# Design review: a minibinder against a CBS domain-containing protein

The target was a CBS domain-containing protein from Actinomycetes, possibly one domain of a longer chain.

Target sequence: MVADPKTLPSHASVTAARDAFADEHVHLLLLVEGRELVGTLTRDDLAGEHPPQMSALDLATLEGRVIAPDVPLDEAGARMRDTGRRRLAVVDGEGRLLGLLCLKRHGRGFCTAEDLASRRSSQA

Starting design: SNHHLHMDEEEASLGMYYLIQGVLKGMSLEEVKEYLRKVDYELYVFTEAQEEWFRENYEKYRRILQ

Modelled complex:
């Protein structure tokens, strides 16, 4: 599941992206072309009125939402803590999506099932 | 496998990153799992689903990254 994060094709519509976010466990939506990551979306990126047929890619970004697979975890945690981001797409040097990284809210270690359940309830 | 049903997505995402790091460093699966136990006490006891997940994904990343 983590190695197979929620993805949509690069031509997905805004409607398709909003449908994917109906699952409250989806926090970062990944737009792919083949194995290549071409965009990311949060619910905030989809906020406001958009034509339902509009390409979701037009609202997407990679900026600040990707990380190379060889970055040490303590460095990754520091970046995520400094930017307030808890999810990064792991992308190799060829732009291939390898998976999705989530770190604990304080950035010192792994997100645990209990930590994530508590945070998810607070965010609902 | 019918025991593969309930791994938490966030646990799997952390496991994924450690697998990638371990494969890049040439670690065996057991070395990766031991490192995980040291840095996250809540994964100290691996469930059957986690064991299967680690085995499958370690082989995947070994092929992809090496």
């Amino acid at each position: 599941m983590v190695a197979d994060p929620k993805t949509l094709p690069s031509h997905a519509s805004v409607t398709a992206a909003r449908d994917a976010f109906a699952d409250e466990h989806v926090h970062l939506l990944l737009l792919v072309e083949g194995r290549e990551l071409v965009g990311t979306l949060t619910r905030d990126d989809l906020a406001g009125e958009h034509p339902p047929q509009m390409s979701a890619l037009d609202l997407a970004t990679l900026e600040g939402r990707v990380i190379a697979p060889d970055v040490p975890l303590d460095e990754a945690g520091a970046r995520m803590r400094d930017t307030g981001r808890r999810r990064l797409a792991v992308v190799d040097g060829e732009g291939r999506l390898l998976g999705l990284l989530c770190l604990k809210r304080h950035g010192r270690g792994f997100c645990t099932a209990e930590d994530l359940a508590s945070r998810r309830s607070s965010q609902a | 496998s019918n025991h593969h049903l309930h791994m938490d997505e966030e646990e799997a995402s952390l496991g994924m990153y450690y697998l990638i790091q371990g494969v890049l460093k040439g670690m065996s699966l057991e070395e990766v799992k031991e490192y995980l136990r040291k840095v996250d006490y809540e994964l100290y006891v691996f469930t059957e689903a986690q064991e299967e997940w680690f085995r499958e994904n370690y082989e995947k990343y070994r092929r992809i990254l090496q």

The starting design was a 66-residue helical minibinder with no reliably modelled position on the target. All structures and outcomes here came from a structure prediction model and may differ from what happens in real binding. Each variant was built on the best design so far, the incumbent, and compared with it. Edits always refer to the binder.

## Helix 1 and the later helices

The first variant, E11D, shortened an acidic side chain in helix 1 that had no assignable contacts. It made predicted binding essentially no different, and the starting design stayed. D11 was modelled against target A113, but that contact brought no evident advantage.

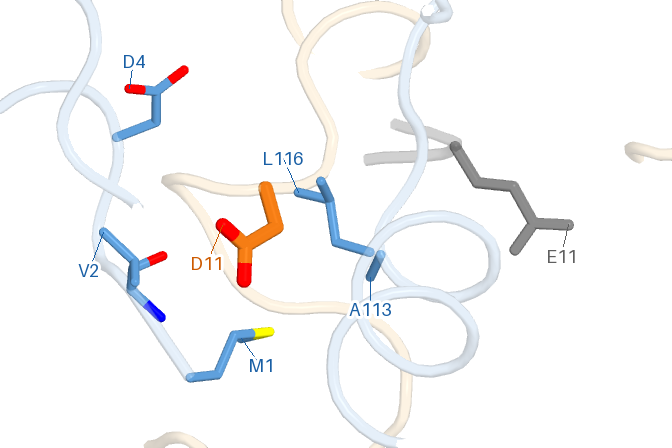
E11D near target M1, V2, D4, A113 and L116, with the old binder laid onto the new pose and, as in all close-ups, the old side chain gray, the new one orange and target residues blue. Dashes in these pictures mark polar contacts in a single prediction; the discussion ignores those that don't recur across predictions.

The next variant combined E11Q and I20F, both at helix 1 positions with no established partners. Compared with the incumbent, it was predicted to reduce affinity and was dropped. Removing a charge and adding an aromatic ring left the binder without a settled placement, so no contact explained the decline.

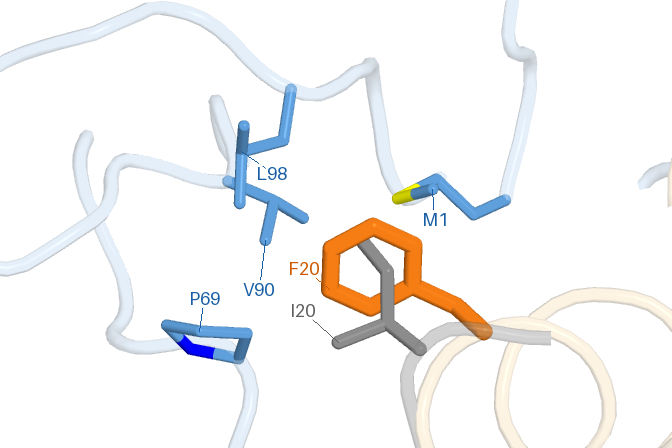
I20F with target M1, P69, V90 and L98.

E42A in helix 3 and Y61H in helix 4 followed, again at residues with no known contacts. The computed verdict was an impaired binder. The model still could not place it with any certainty, and the effects of the two edits could not be separated.

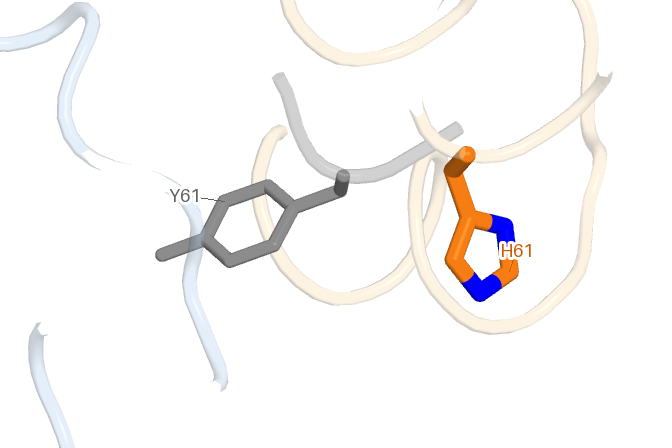
Y61H, with the old binder laid onto the new pose and no target residue near enough to draw.

L24M in helix 1, E42W in helix 3 and I64L in helix 4 then changed three residues of the still unplaced binder. Together they made predicted binding stronger, and this variant became the incumbent. It had a defined pose: M24 lay against target P69, W42 rested on target A113, L116 and A117, and L64 grazed target R35. Nonpolar contacts at separate sites may have fixed the orientation, although no single edit could be credited.

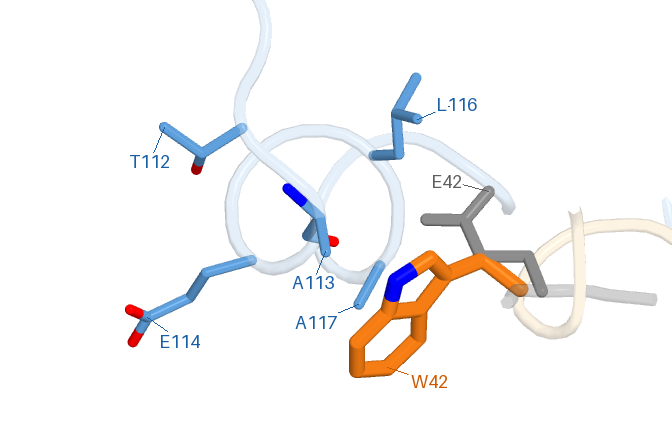
E42W with target T112, A113, E114, L116 and A117.

The next variant paired H6E, at a loop residue with no persistent contact, with the reversions M24L and L64I, at the residues meeting target P69 and R35. It was predicted to reduce affinity sharply and was discarded. The defined pose disappeared even though W42 remained. Flexible methionine and leucine may have fitted their sites better than the original residues, but H6E had changed too.

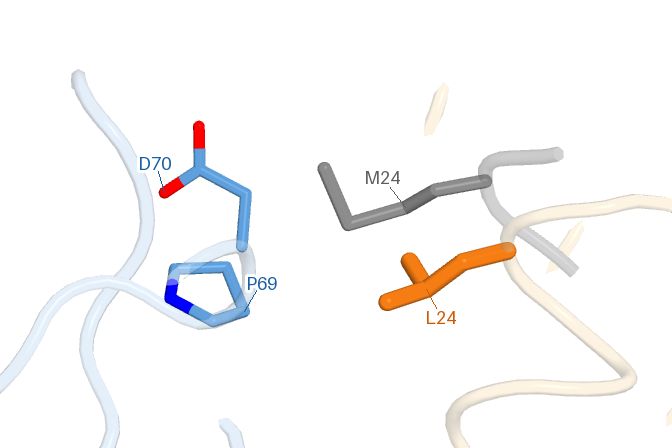
M24L near target P69 and D70, with the variant laid onto the earlier design's pose.

## Helix 2 and the middle of helix 1

L29P replaced a helix 2 leucine that made no lasting contact with the target. The predicted verdict was a severely impaired binder, and the incumbent stood. The model no longer found a dependable placement. Proline lacks a backbone amide hydrogen and restricts the chain, so it may have disturbed the fold that supported the binding face.

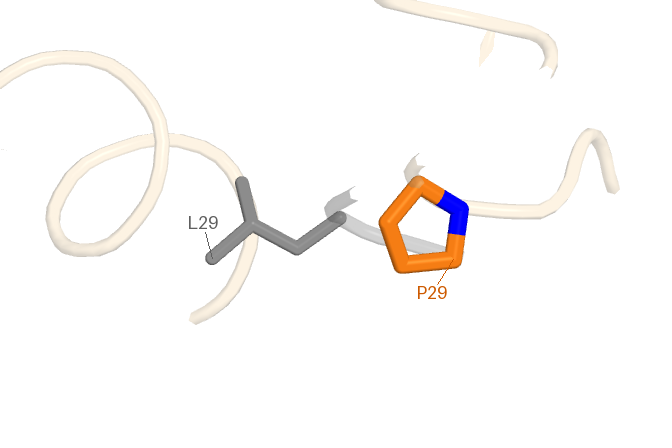
L29P, with no target residue within drawing range.

Y17L changed a helix 1 tyrosine that lay among target P69, V71, L73, V90 and L101 and hydrogen-bonded to the backbone of target A68 and V71. This edit made modelled binding much weaker and was rejected. The binder lost its defined position altogether. Tyrosine probably suited this site because its ring filled a nonpolar hollow while its hydroxyl reached the backbone. Leucine kept the hydrophobic character but offered neither the reach nor the polar tip.

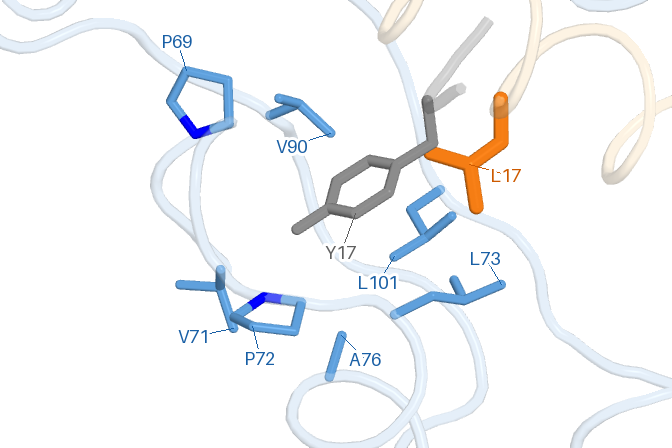
Y17L near target P69, V71, P72, L73, A76, V90 and L101, with the variant laid onto the earlier design's pose.

G15I added a side chain at a helix 1 position that did not regularly touch the target. Compared with the incumbent, it was predicted to enhance affinity and was carried forward. I15 made no stable target contact either, while the pose shifted and binder M16 lost its contact with target V90. The contacts did not explain the gain. Replacing a flexible glycine may have steadied the helix or improved the binder's internal packing.

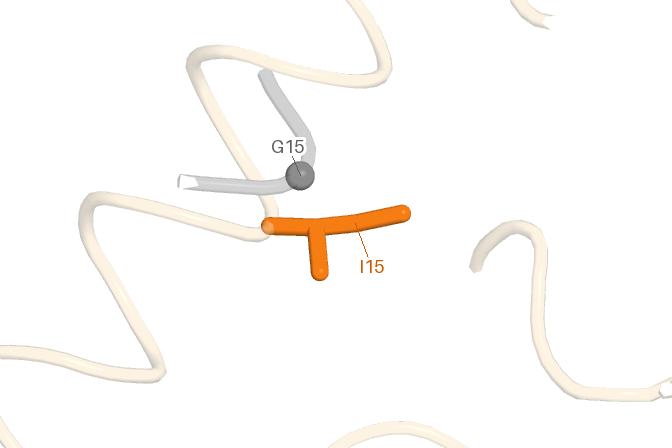
G15I, with no target residue close enough to show.

## The start of helix 1 and target C102 to R105

One variant combined M7F, E10D and Y18F. Binder M7, in the loop before helix 1, had brushed target V2, and Y18 had leaned on target L73. E10 had lain along target C102, L103 and K104, hydrogen-bonding to the K104 backbone. The computed verdict was a much poorer binder, which was not kept. No reliable pose remained. The shorter aspartate may have fallen short of the backbone, but the added bulk at position 7 or the missing hydroxyl at 18 could also have mattered.

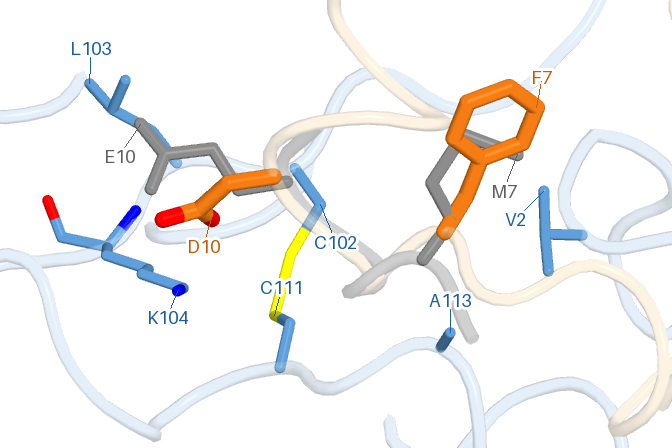
E10D and M7F near target V2, C102, L103, K104, C111 and A113, with the variant laid onto the earlier design's pose.

E10Y changed that same glutamate alone, with its contacts along target C102 to K104. It made predicted binding weaker, so E10 stayed. Y10 still touched those residues, reached target F110 and C111, and hydrogen-bonded to the backbone of target G109, F110 and C111. The bond to the K104 backbone was gone, however. A broader footprint apparently did not make up for a carboxylate of the length and charge this stretch preferred.

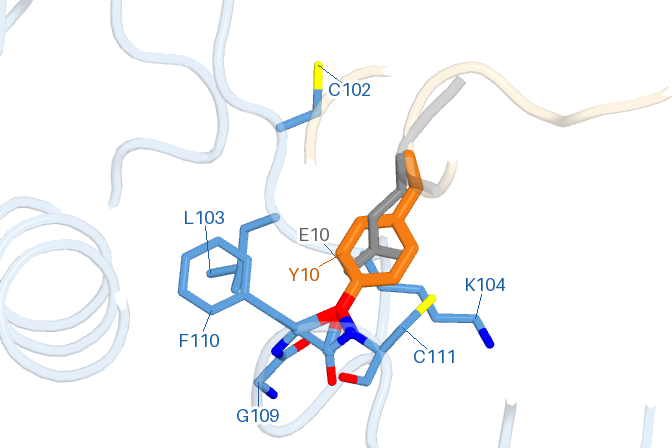
E10Y near target C102, L103, K104, G109, F110 and C111, with the old binder laid onto the new pose.

## Contacts at target R35 and L73

L64S altered the helix 4 leucine that by then rested against target R35 and hydrogen-bonded to it through the binder's backbone. It was predicted to reduce affinity greatly, and L64 was retained. S64 still formed a hydrogen bond to R35, but the packing was lost. Arginine has a long nonpolar stem, and leucine probably covered it in a way serine could not. Shape may have mattered too, since the earlier variant that restored isoleucine here, among other edits, had also fared badly.

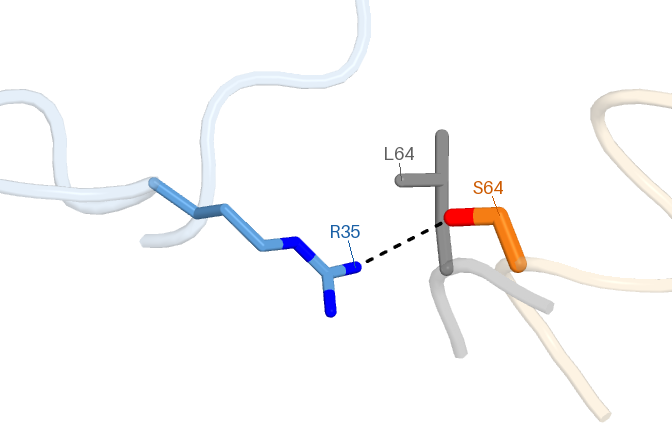
L64S beside target R35.

L14I swapped a helix 1 leucine, in contact with target L73, for its isomer. The predicted verdict was a greatly improved binder, which became the incumbent. The pose shifted, and I14 touched target L103 as well as L73. Branching closer to the backbone may have let the side chain sit more snugly between these leucines and reseat the helix.

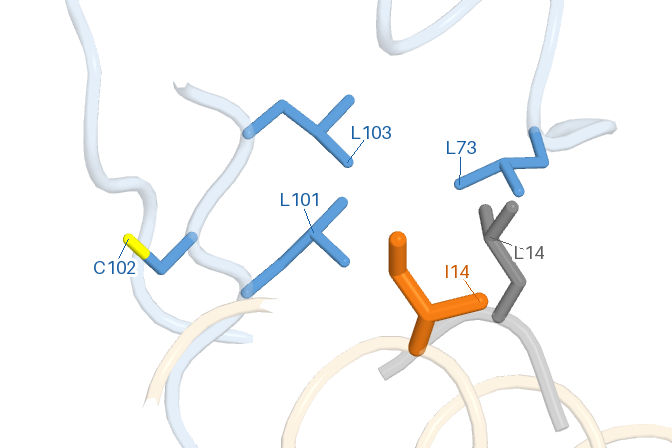
L14I with target L73, L101, C102 and L103.

## Around the rim of the interface

L36I made the same swap in helix 2, where the leucine had no consistent target contact. It made computed binding weaker and was set aside. I36 also stayed clear of the target, but the pose moved: binder D8 gained a salt bridge with target K104, while binder I20 lost contact with target P69. A change in the binder's own packing may have traded a useful nonpolar contact for a less valuable charge pair.

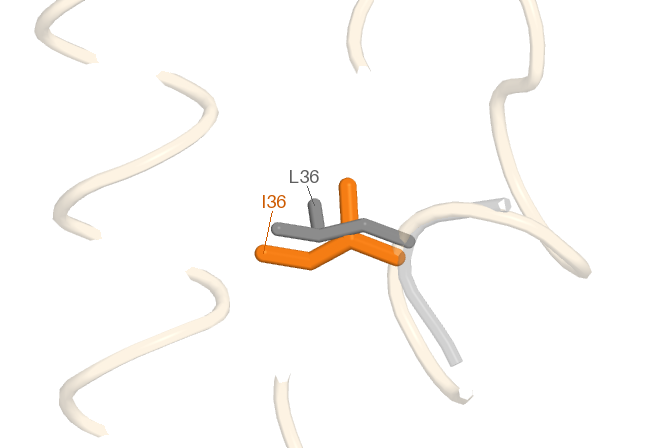
L36I, with the old binder laid onto the new pose and no target residue near enough to draw.

Y41P and Q50N came together. Binder Y41, in helix 3, had only skimmed target C111, and Q50, in a loop, had no regular partner. Compared with the incumbent, the pair was predicted to enhance affinity, and both edits were kept. Neither new residue held a contact with the target. Elsewhere, binder H6 gained a backbone hydrogen bond to target Q123, and binder E11 a salt bridge with target R105. The benefit was probably indirect and could not be assigned to either edit. Proline was evidently acceptable here, unlike at position 29.

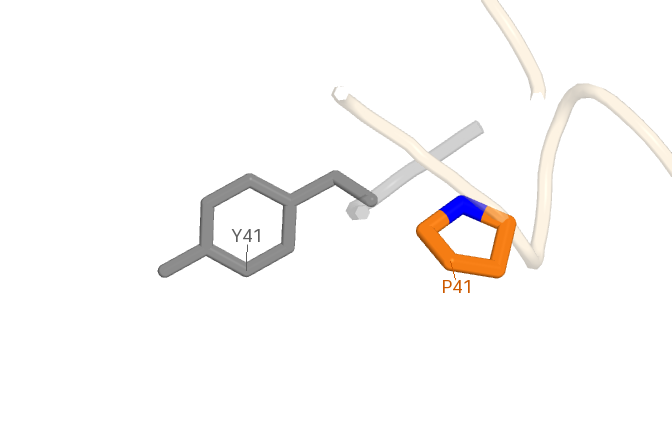
Y41P, with the old binder laid onto the new pose and no target residue within drawing range.

## The loop before helix 1 and target R105, L98 and Q123

E10L and L65Q changed opposite ends of the binder. E10 now ran along target C102 to R105, hydrogen-bonding to the backbone of K104 and R105 and forming a salt bridge with R105. L65, in helix 4, had covered target L98. The modelled verdict was a badly impaired binder, and the incumbent remained. L10 touched only target C111, and Q65 kept no lasting contact. Binder D8 and E11 also lost their salt bridges with target R105, and binder H6 its bond to target Q123. Losing E10 plausibly loosened this whole polar network, in keeping with the other replacements there, although the lost cover on L98 could have contributed.

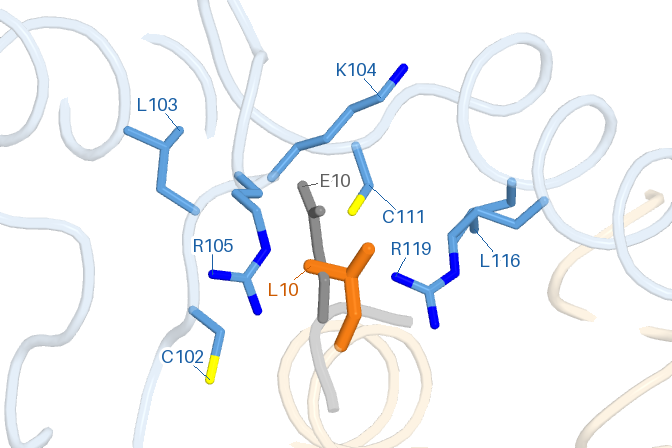
E10L with target C102, L103, K104, R105, C111, L116 and R119.

H6E, this time alone, changed the loop histidine whose backbone hydrogen-bonded to target R119 and Q123. It made predicted binding about the same, and the incumbent was kept. E6 retained the backbone bond to R119 but not to Q123. Binder I14 picked up contacts with target L73 and F110, and binder D40 with F110. A position that binds through its backbone may care little about its side chain. This result also suggested that the reversions at 24 and 64, more than H6E, lay behind the earlier collapse.

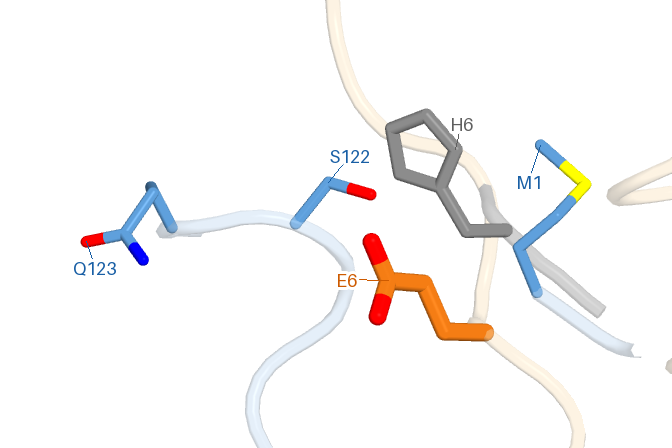
H6E with target M1, S122 and Q123.

## What the predictions favor for this target

The best design carried L14I, G15I, L24M, Y41P, E42W, Q50N and I64L. It had a confidently modelled interface and was predicted to bind far better than the start.

Final design: SNHHLHMDEEEASIIMYYLIQGVMKGMSLEEVKEYLRKVDPWLYVFTEANEEWFRENYEKYRRLLQ

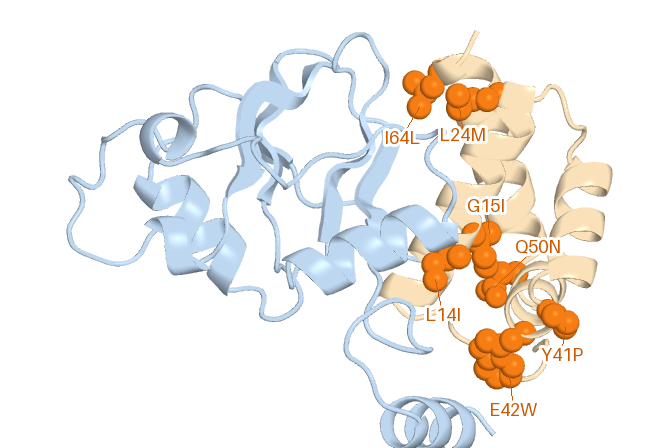
The whole final complex, with the target pale blue, the binder pale orange and side chains that differ from the start as orange spheres.

The predictions favored an interface carried by helix 1, with a nonpolar face and an acidic start. Binder Y17 was the best-supported anchor, placing a ring among target P69, V71, L73, V90 and L101 and a hydroxyl within reach of the target backbone. Isoleucine was preferred at binder position 14, against target L103. Around them, binder M16 met target G99 and L100, Y18 met target L73, and I20 and M24 met target P69, while binder Q21 hydrogen-bonded to the backbone of target P69 and V71. These surrounding residues were never tested alone.

At the acidic end, the predictions favored glutamate at binder position 10, engaging the backbone of target K104 and R105 and the charge of R105. Binder D8 and E11 paired with target R105 and R119, and binder E9 with target R87. Helix 4 supplied a second patch, with leucine preferred at position 64 against target R35, and binder Y61 and L65 on target L98.

The predictions argued against replacing E10, losing the tyrosine at 17, putting a small polar residue at 64, or disturbing helix 2 with proline at 29 or isoleucine at 36. They also favored isoleucine over glycine at 15, away from the target, so the residues supporting the binding face deserved as much care as those on it.